# Designing a minibinder for a fungal ADF-H domain

How can a small helical protein grip a surface crowded with positive charge? The site on this target, an ADF-H domain-containing protein from Basidiomycota, mixes arginines with phenylalanines and stretches of loop. An arginine offers both a charged tip and a greasy stalk, so a binder can meet it with an acid or a nonpolar group.

Target sequence: MSHTVDIPQELKDSLRKFRFARRSSGNAALVIKINKQKLLMEEVEQFDNITPEDLAEELPDSSPRYVVLSYELNHPDGRKSFPLVIINWAPPSCETGMLTLHASGFLDFQTTADVGKVVEIRDGAEGLTKEALDAHLLGK

Starting binder, 91 residues: DEENPEEQEEYYKKKFKQIGKNFKDYLKEIYEELKSLEKEIKKAEEKGSGGLEELKEVMEFKKELFKENTKASLKYRKKKLKEYIEWKASQ

Structure prediction before any mutation:
């Protein structure tokens, strides 16, 4: 754990609370950033009901973010599920130092959030849509 | 149906295999979710901490969702079987 970014207990508690919250409809998201000055991860904002397109509008086009998304997924066979997904948000205009820091903290973040499904978004808001998420999560 | 009968037969064969696999994968997924939630409930009971009732409500909701999804999956399978039987009869 050389120069890793710290995950404060407060953020661990938020991630746990988000993971086990009841979801019956809609999408919820928890947005996290790295504070470069303090070398720790911080919760930026939590959305209790947001579309993928609106979430994309809330994310910066020049800064990376980790997002934990509870996504309402309607399956072709009529099943409904609410998978947890990490959106690895790293648009092209991000500063290289921030991208390096973001990449270095990702595995620790993923392990702490206990979320296996990751969607890489490198092209900004155009990549974060209902259609794109459905394609990723239905996978076949 | 519309094109090659051999391709249509293979389509339905693959469709039923996919329906079976999708539901089997779903069963494994919900089992793991319920196991994880049981562990969290046990932790909350041992600590005497708040949030226990909320966790139990989430567990009950997931069980109800499982019942709904099972019905949906069975209905979908029945629909596809009916489609196959009707197509087969039209050959």
């Amino acid at each position: 754990m050389s120069h890793t970014v710290d995950i404060p207990q407060e953020l661990k508690d938020s991630l746990r609370k988000f993971r086990f919250a009841r979801r019956s409809s809609g999408n919820a998201a928890l947005v996290i950033k790295i504070n470069k000055q303090k070398l720790l991860m911080e919760e930026v904002e939590q959305f209790d009901n947001i579309t993928p397109e609106d979430l994309a509008e809330e994310l910066p086009d020049s800064s990376p973010r980790y997002v934990v998304l509870s996504y309402e997924l309607n399956h072709p066979d009529g099943r409904k599920s609410f998978p947890l997904v990490i959106i690895n948000w790293a648009p092209p205009s991000c500063e290289t130092g921030m991208l390096t820091l973001h990449a270095s903290g990702f595995l620790d973040f993923q392990t702490t959030a206990d979320v296996g499904k990751v969607v890489e978004i490198r092209d900004g808001a155009e990549g974060l849509t209902k259609e794109a998420l459905d394609a990723h999560l239905l996978g076949k | 149906d519309e094109e090659n009968p051999e391709e249509q037969e293979e389509y339905y064969k693959k469709k039923f295999k996919q329906i079976g696999k999708n539901f089997k994968d779903y069963l494994k997924e919900i089992y793991e979710e319920l196991k994880s939630l049981e562990k969290e409930i046990k932790k909350a009971e041992e600590k005497g901490s708040g949030g226990l009732e909320e966790l139990k409500e989430v567990m009950e909701f997931k069980k109800e969702l499982f019942k709904e999804n099972t019905k949906a999956s069975l209905k979908y399978r029945k629909k596809k079987l009916k489609e196959y039987i009707e197509w087969k009869a039209s050959q």

All structures and binding outcomes here are computed, not measured.

The binder's first helix lies against target Arg16, Phe20 and Arg79. Its second runs from target Phe20 and Arg22–Ser24 to Phe82 and Asp77–Lys80. Each round makes substitutions in the current lead, initially the starting binder, and is judged against it. Residues belong to the binder unless marked as the target's.

## Round 1

True or false: the Glu40Asp variant is predicted to bind less tightly than the current lead.

Result: True. Glu40, in helix 1, forms a salt bridge with target Arg16 and rests against target Phe20. Aspartate keeps the charge but is one carbon shorter, apparently too short. The bridge disappears, Asp40 only grazes the ring, and Leu37 loses its hold on that ring too.

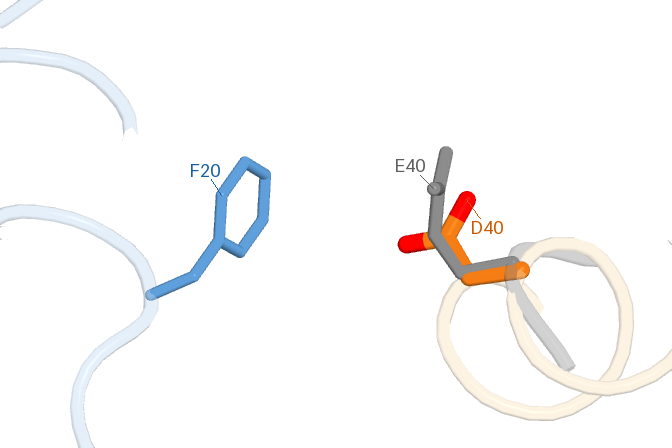
Glu40Asp near target Phe20, with the old binder laid onto the new pose (old side chain gray, new orange, target residues blue). These views use one predicted model apiece and draw its polar contacts as dashes; the discussion ignores those that don't recur across predictions.

## Round 2

Would Ser36Gln/Glu40Tyr/Asn69Arg/Ser73Tyr make the binder better?

Result: Probably not; it looks far worse, and no reliable binding arrangement emerges. Tyrosine cannot replace Glu40's charge, and Asn69, which hydrogen-bonds to the backbone of target Lys80, becomes a cation beside target Arg79. Either could hurt, as could the added bulk at 36 and 73.

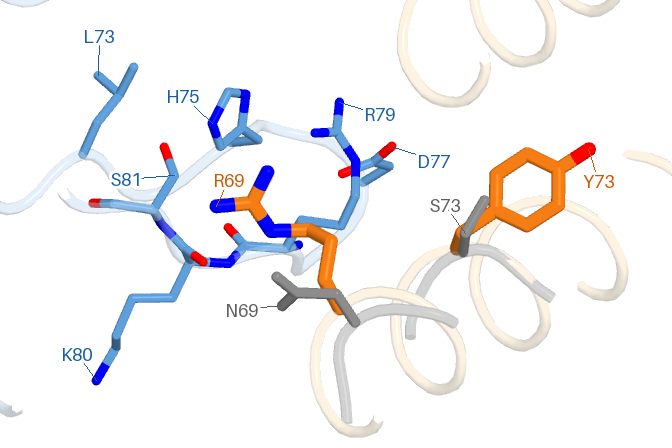
Asn69Arg and Ser73Tyr near target Asp77, Arg79 and Lys80, with the variant laid onto the earlier design's pose.

## Round 3

Might the Glu40Trp variant be expected to bind more poorly?

Result: Yes, poorer binding is expected. Tryptophan lies against target Arg16 and Phe20 but cannot form a salt bridge. A broad aromatic face seems a poor exchange for the charge.

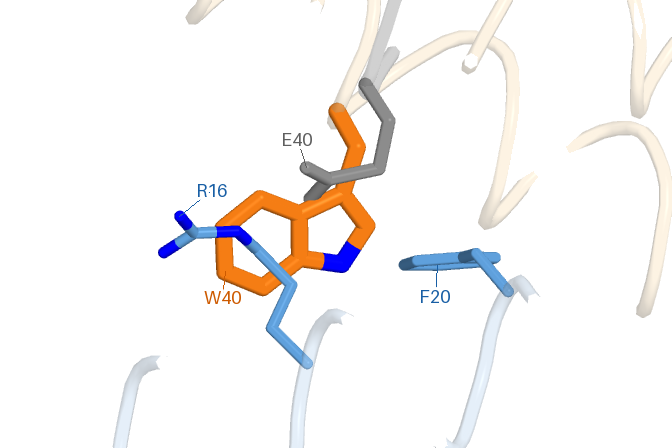
Glu40Trp with target Arg16 and Phe20.

## Round 4

What does Phe61Glu do to the predicted strength of the complex?

Result: It strengthens it. Phe61, in helix 2, lies along the target's Arg22–Ser24 loop. Glutamate still leans on target Arg22, adds a salt bridge to it, and hydrogen-bonds to the backbone of target Arg23. Glu57 now pairs with target Arg22 as well. This basic loop appears to prefer a polar, acidic partner to a ring. The variant becomes the current lead.

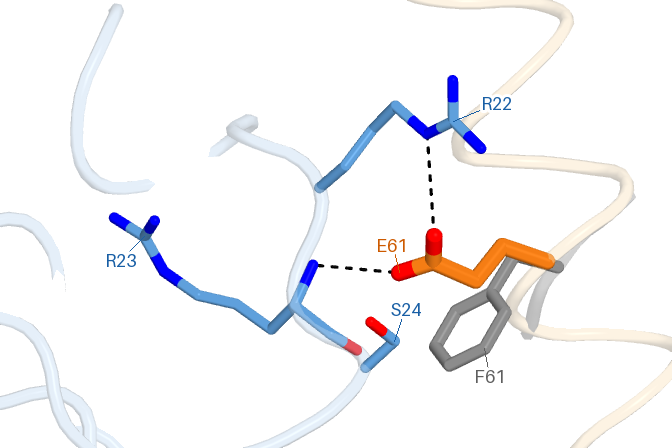
Phe61Glu with target Arg22, Arg23 and Ser24.

## Round 5

In your opinion, does Ser73Leu push the predicted affinity up or down?

Result: Neither, it seems. Ser73, in helix 2, only brushes target Asp77, while leucine settles against target Asp77 and Arg79. Nonpolar contact with these charged residues may be worth little, and serine stays.

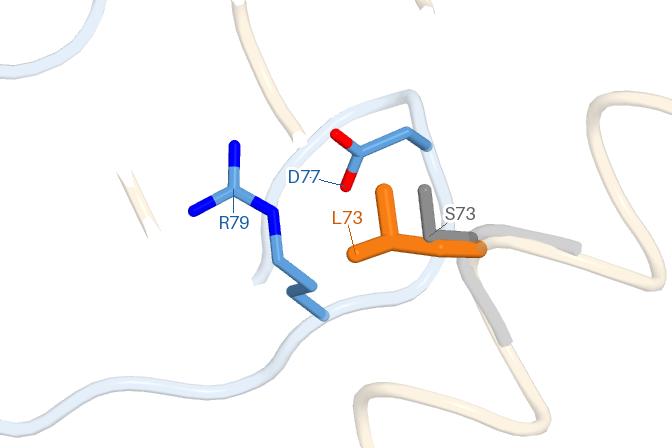
Ser73Leu with target Asp77 and Arg79.

## Round 6

True or false: Glu3Met/Ser36Ala/Gly51Glu/Lys62Arg would boost the predicted affinity.

Result: True, it goes up. Ala36 nestles against target Phe20, which serine hardly reached. In helix 2, Glu51 forms a salt bridge with target Arg16 and Arg62 hydrogen-bonds to the backbone of target Ala21, both from previously idle positions. Glu61 gains contact with target Arg23, while Met3, in a loop, stays off the interface. The credit cannot be divided yet, and all four substitutions enter the current lead.

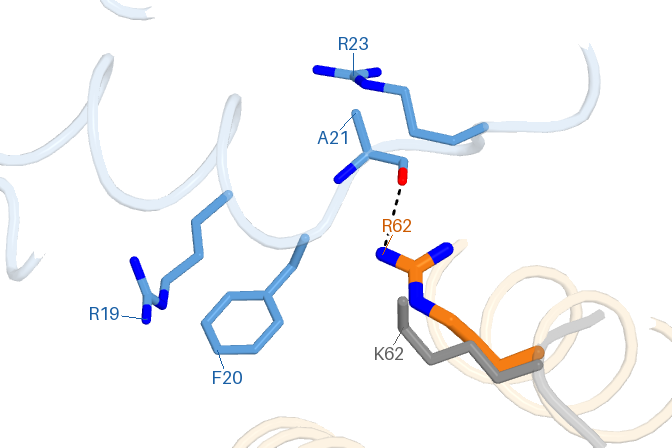
Lys62Arg with target Arg19, Phe20, Ala21 and Arg23.

## Round 7

True or false: the Tyr26Arg variant is predicted to bind less tightly than the current lead.

Result: True. Tyr26, in helix 1, rests against target Arg79, a pairing that suits an aromatic ring. Arginine keeps the contact but brings like charges together, which probably explains the loss.

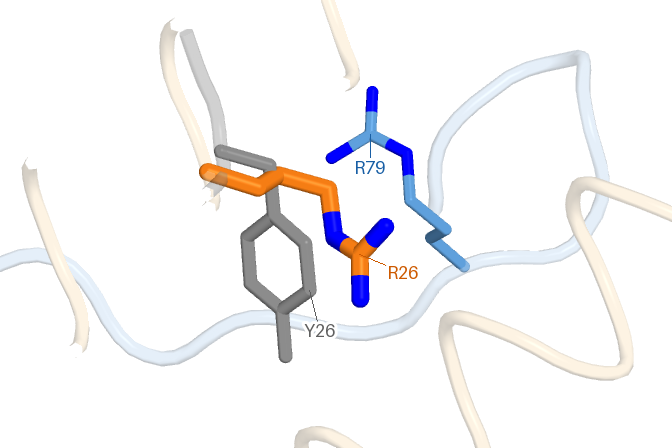
Tyr26Arg with target Arg79.

## Round 8

Would Leu37Ile/Glu40Asp/Glu51His/Glu54Ala make the binder better?

Result: Probably not; it looks far worse. Neither Asp40 nor His51 bridges to target Arg16, and Ile37 and Ala36 lose target Phe20. Position 54 touches nothing either way. Glu57 and Glu61 also let go of target Arg22, although Arg62 gains a hydrogen bond to the backbone of target Arg23. The weakened grip around the target's helix is a likely cause.

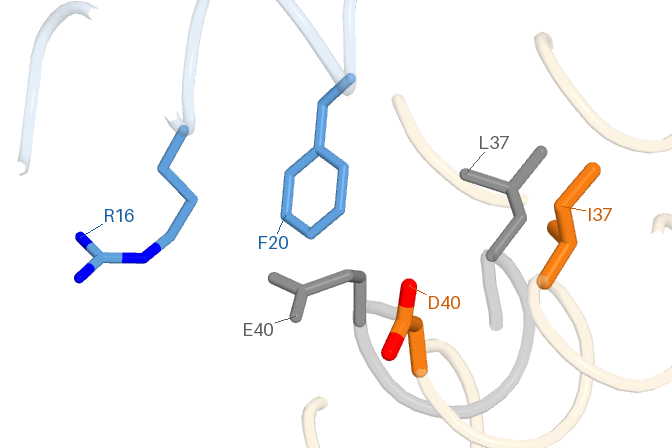
Glu40Asp and Leu37Ile with target Arg16 and Phe20.

## Round 9

Might the Asn22Gln/Leu37Phe/Glu40Arg/Glu61Ser variant be expected to bind more poorly?

Result: Yes, far poorer binding is expected, and the binder shifts on the target. Arg40 gives up the bridge to target Arg16, Phe37 moves from target Phe20 to Arg22, and Ser61 merely skims target Ser24. Position 22 remains marginal. Arg62 trades its bond to target Ala21 for contacts with target Arg22 and Arg23. Removing acids from so basic a site plausibly drives the decline.

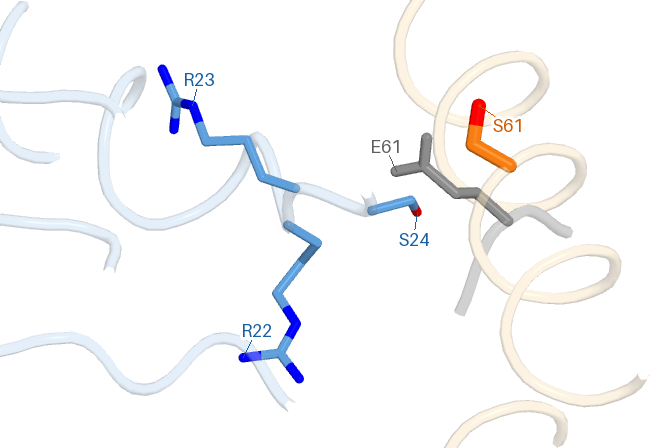
Glu61Ser with target Arg22, Arg23 and Ser24.

## Round 10

What does Glu51Val do to the predicted strength of the complex?

Result: It weakens it. Short, neutral valine makes no lasting contact where glutamate paired with target Arg16. This lone substitution suggests that Glu51 supplies at least part of the gain in round 6.

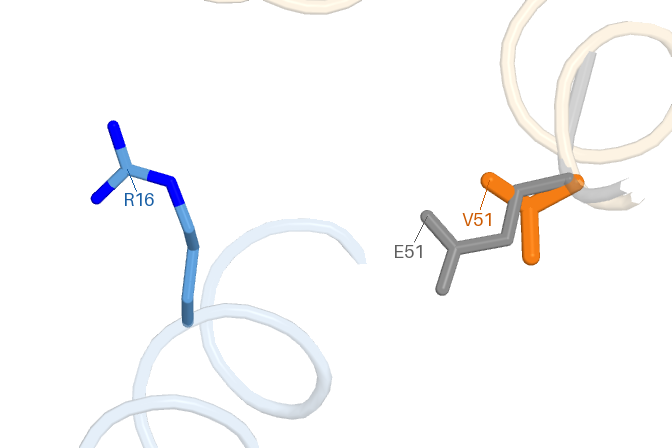
Glu51Val with target Arg16.

## Round 11

Do you expect Glu51Asp/Glu57Asp/Val58Leu/Tyr76Phe to push affinity up or down?

Result: Down, by prediction. The aspartates keep their bridges to target Arg16 and Arg22, and Phe76 still meets target Asp77. Leu58 retains target Arg22 and, along with Leu55, gains target Phe20. However, Ala36 loses that ring and Arg62 loses its bond to target Ala21. Those losses may outweigh the gains, but the contacts give no clear explanation.

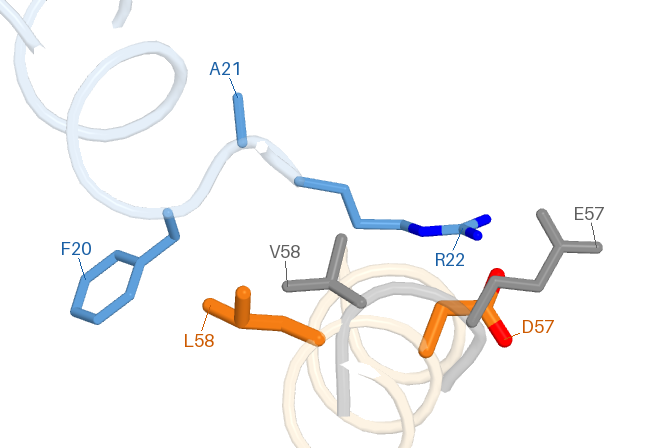
Val58Leu and Glu57Asp with target Phe20, Ala21 and Arg22.

## Round 12

True or false: Tyr26Gln/Leu37Trp/Val58Met/Ala72His would boost the predicted affinity.

Result: False; it falls sharply, and the complex cannot be modelled with confidence. Tyr26's ring is gone, and larger side chains replace Leu37, Val58 and Ala72, which sit against target Phe20, Arg22 and Gly78 respectively. Crowding is plausible, especially where alanine approaches the target's backbone, but no single substitution can be blamed.

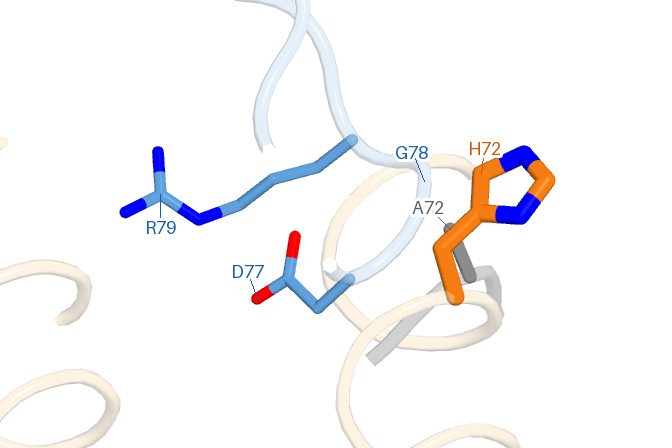
Ala72His with target Asp77, Gly78 and Arg79.

## Round 13

True or false: the Tyr26His/Glu57Pro/Glu61Ala/Leu65Met variant is predicted to bind less tightly than the current lead.

Result: True, far less tightly. His26 and Met65 preserve the contacts with target Arg79 and Phe82. But Pro57 loses the bridge to target Arg22, Ala61 cannot hydrogen-bond to the backbone of target Arg23, and Ala36 slips off target Phe20. Stripping acids from beside the loop probably hurts, and proline may also distort helix 2.

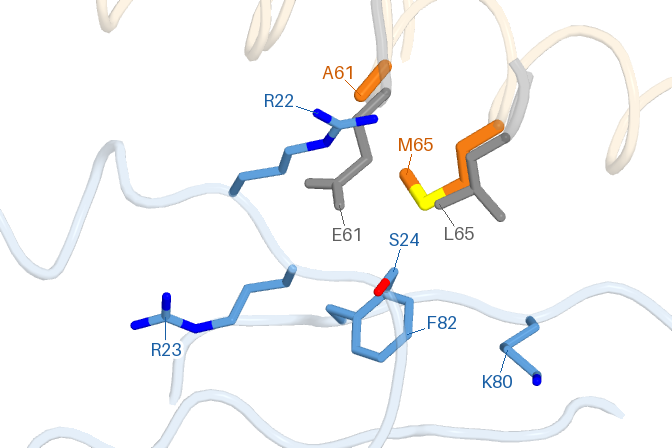
Glu61Ala and Leu65Met with target Arg22, Arg23, Ser24, Lys80 and Phe82.

## Round 14

Would Asn69Tyr make the binder better?

Result: Probably not; it looks far worse, with no dependable placement on the target. Asn69 tucks against target Arg79 and hydrogen-bonds to the backbone of target Lys80. That close approach to a strand seems to need a compact amide, which a bulky ring cannot imitate.

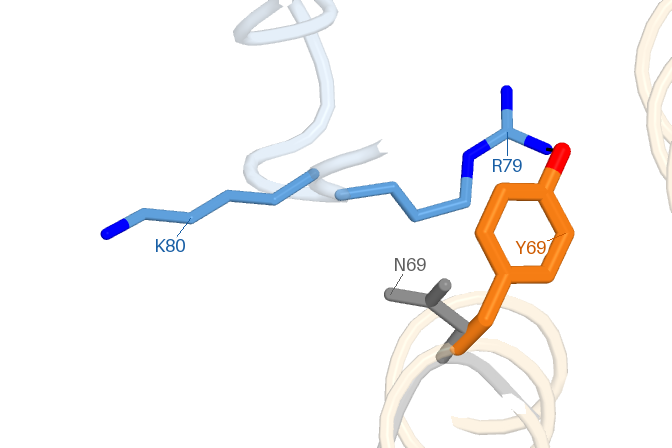
Asn69Tyr with target Arg79 and Lys80.

## Round 15

Might the Glu40Trp/Glu57Tyr/Asn69Asp/Tyr76Arg variant be expected to bind more poorly?

Result: Yes, much poorer binding is expected, and no convincing complex forms in the model. The acids facing target Arg16 and Arg22 from positions 40 and 57 turn aromatic, and Asp69 matches asparagine's size but lacks its hydrogen-bond donor. Any attraction between Arg76 and target Asp77 fails to compensate. Only Glu40Trp has been isolated, and its smaller penalty implies that the others contribute.

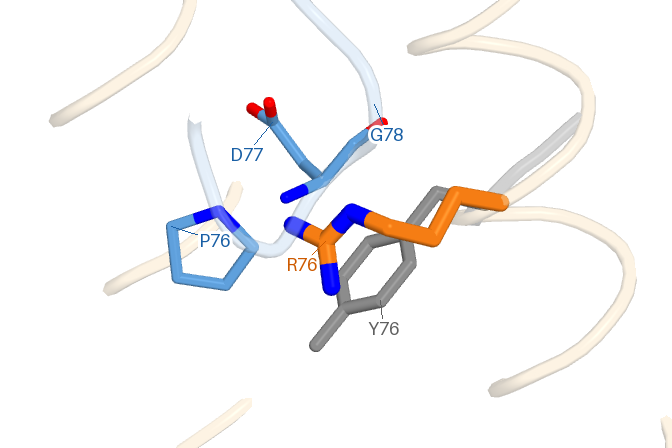
Tyr76Arg near target Pro76, Asp77 and Gly78, with the variant laid onto the earlier design's pose.

## Round 16

What does Phe23Leu/Glu57Ala/Thr70Ile/Leu74Lys do to the predicted strength of the complex?

Result: Nothing notable, so the current lead stands. Positions 23, 70 and 74 stay off the interface. Ala57 loses the bridge to target Arg22 and Glu61 eases away from target Arg23, but Glu54, one helical turn from position 57, takes over the bridge. A neighbouring acid can apparently stand in.

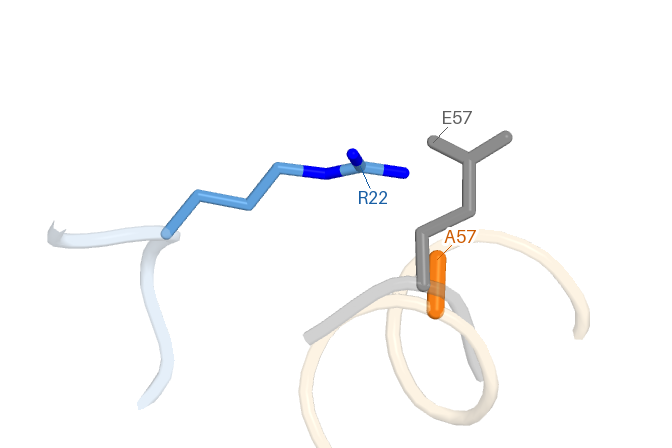
Glu57Ala with target Arg22.

## Round 17

Which way do you think Tyr26Ala/Glu40Ile/Leu55Phe/Leu65Asp moves the predicted affinity?

Result: Down, by a wide margin. Ala26 scarcely reaches target Arg79, Ile40 touches target Arg16 and Phe20 without a salt bridge, and Asp65 abandons target Phe82. Phe55 gains contact with target Phe20, and Glu33 and Arg62 engage target Arg23, evidently without making up the difference. An acid seems misplaced opposite the nonpolar target Phe82, though it is not tested alone.

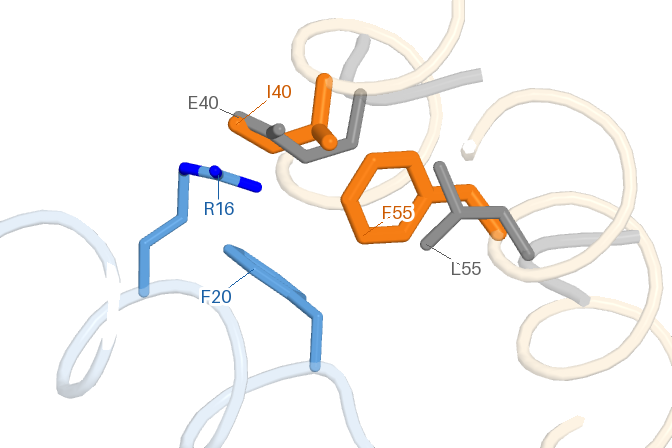
Glu40Ile and Leu55Phe with target Arg16 and Phe20.

## Round 18

True or false: Glu51Lys/Glu61Asp/Leu65Met/Ala72Ser would boost the predicted affinity.

Result: False; it drops steeply, and the binder's position becomes uncertain. Lys51 would face target Arg16 with a like charge, and Asp61 may be too short to reach the backbone of target Arg23. Met65 and Ser72, opposite target Phe82 and Gly78, are milder changes, but their effects cannot be separated.

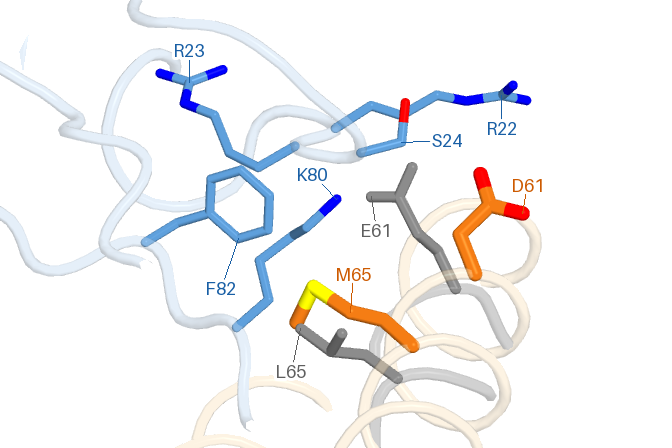
Glu61Asp and Leu65Met near target Arg22, Arg23 and Phe82, with the variant laid onto the earlier design's pose.

## Round 19

True or false: the Glu40Thr variant is predicted to bind less tightly than the current lead.

Result: True. Threonine keeps contact with target Phe20 but loses the bridge to target Arg16, even with Glu51 available to pair with that arginine. Aspartate, tryptophan and threonine all lose this bridge, suggesting that position 40 needs both charge and reach.

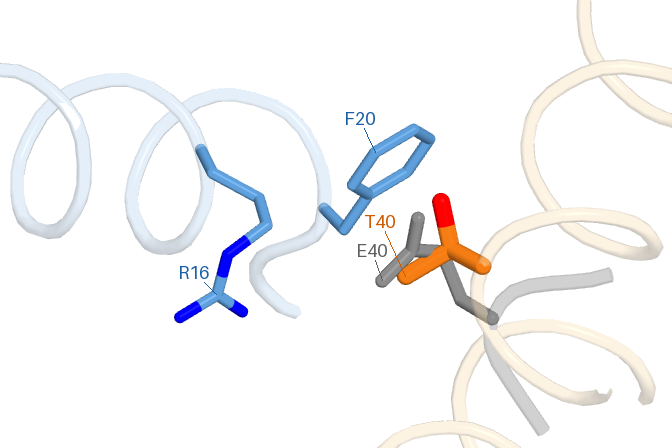
Glu40Thr with target Arg16 and Phe20.

## What this target wants

The best design comes from round 6. It carries Glu3Met/Ser36Ala/Gly51Glu/Phe61Glu/Lys62Arg and is predicted to bind better than the starting binder, through a confidently modelled interface.

Final sequence: DEMNPEEQEEYYKKKFKQIGKNFKDYLKEIYEELKALEKEIKKAEEKGSGELEELKEVMEERKELFKENTKASLKYRKKKLKEYIEWKASQ

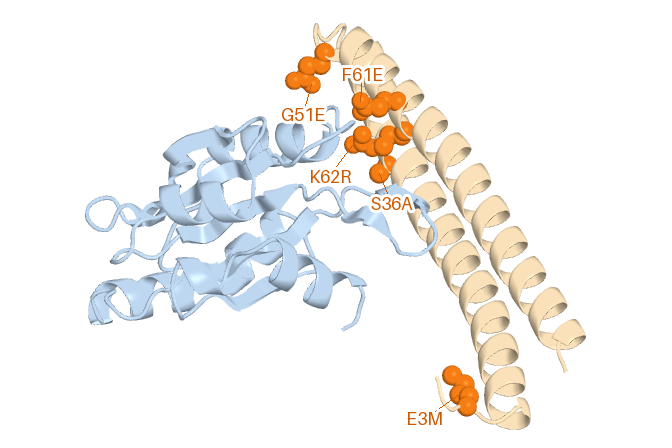
The final complex, with the target pale blue, the binder pale orange, and side chains that differ from the start as orange spheres.

The predictions favor glutamates at 40 and 51 for target Arg16, and at 61 for the target's Arg22–Arg23 loop. They also favor an acid near target Arg22, although Glu54 seems able to replace Glu57. Opposite target Arg79 and Lys80, they favor Tyr26 over arginine and the compact amide of Asn69, whose every replacement accompanies a large predicted loss.

The remaining contacts are supported only by combined substitutions. Ala36 and Leu37 cover target Phe20, Val58 meets target Arg22, and Leu65 covers target Phe82, all with modest nonpolar side chains. Small Ala72 fits against target Gly78, Tyr76 rests on target Asp77, and Arg62 bonds to the backbone of target Ala21.

The predictions discourage pointing cations at the target's arginines, shortening or neutralizing Glu40, and putting bulk at position 69. Added contact alone brings no reliable predicted gain, whereas matching charge, reach and backbone hydrogen bonds appears to pay.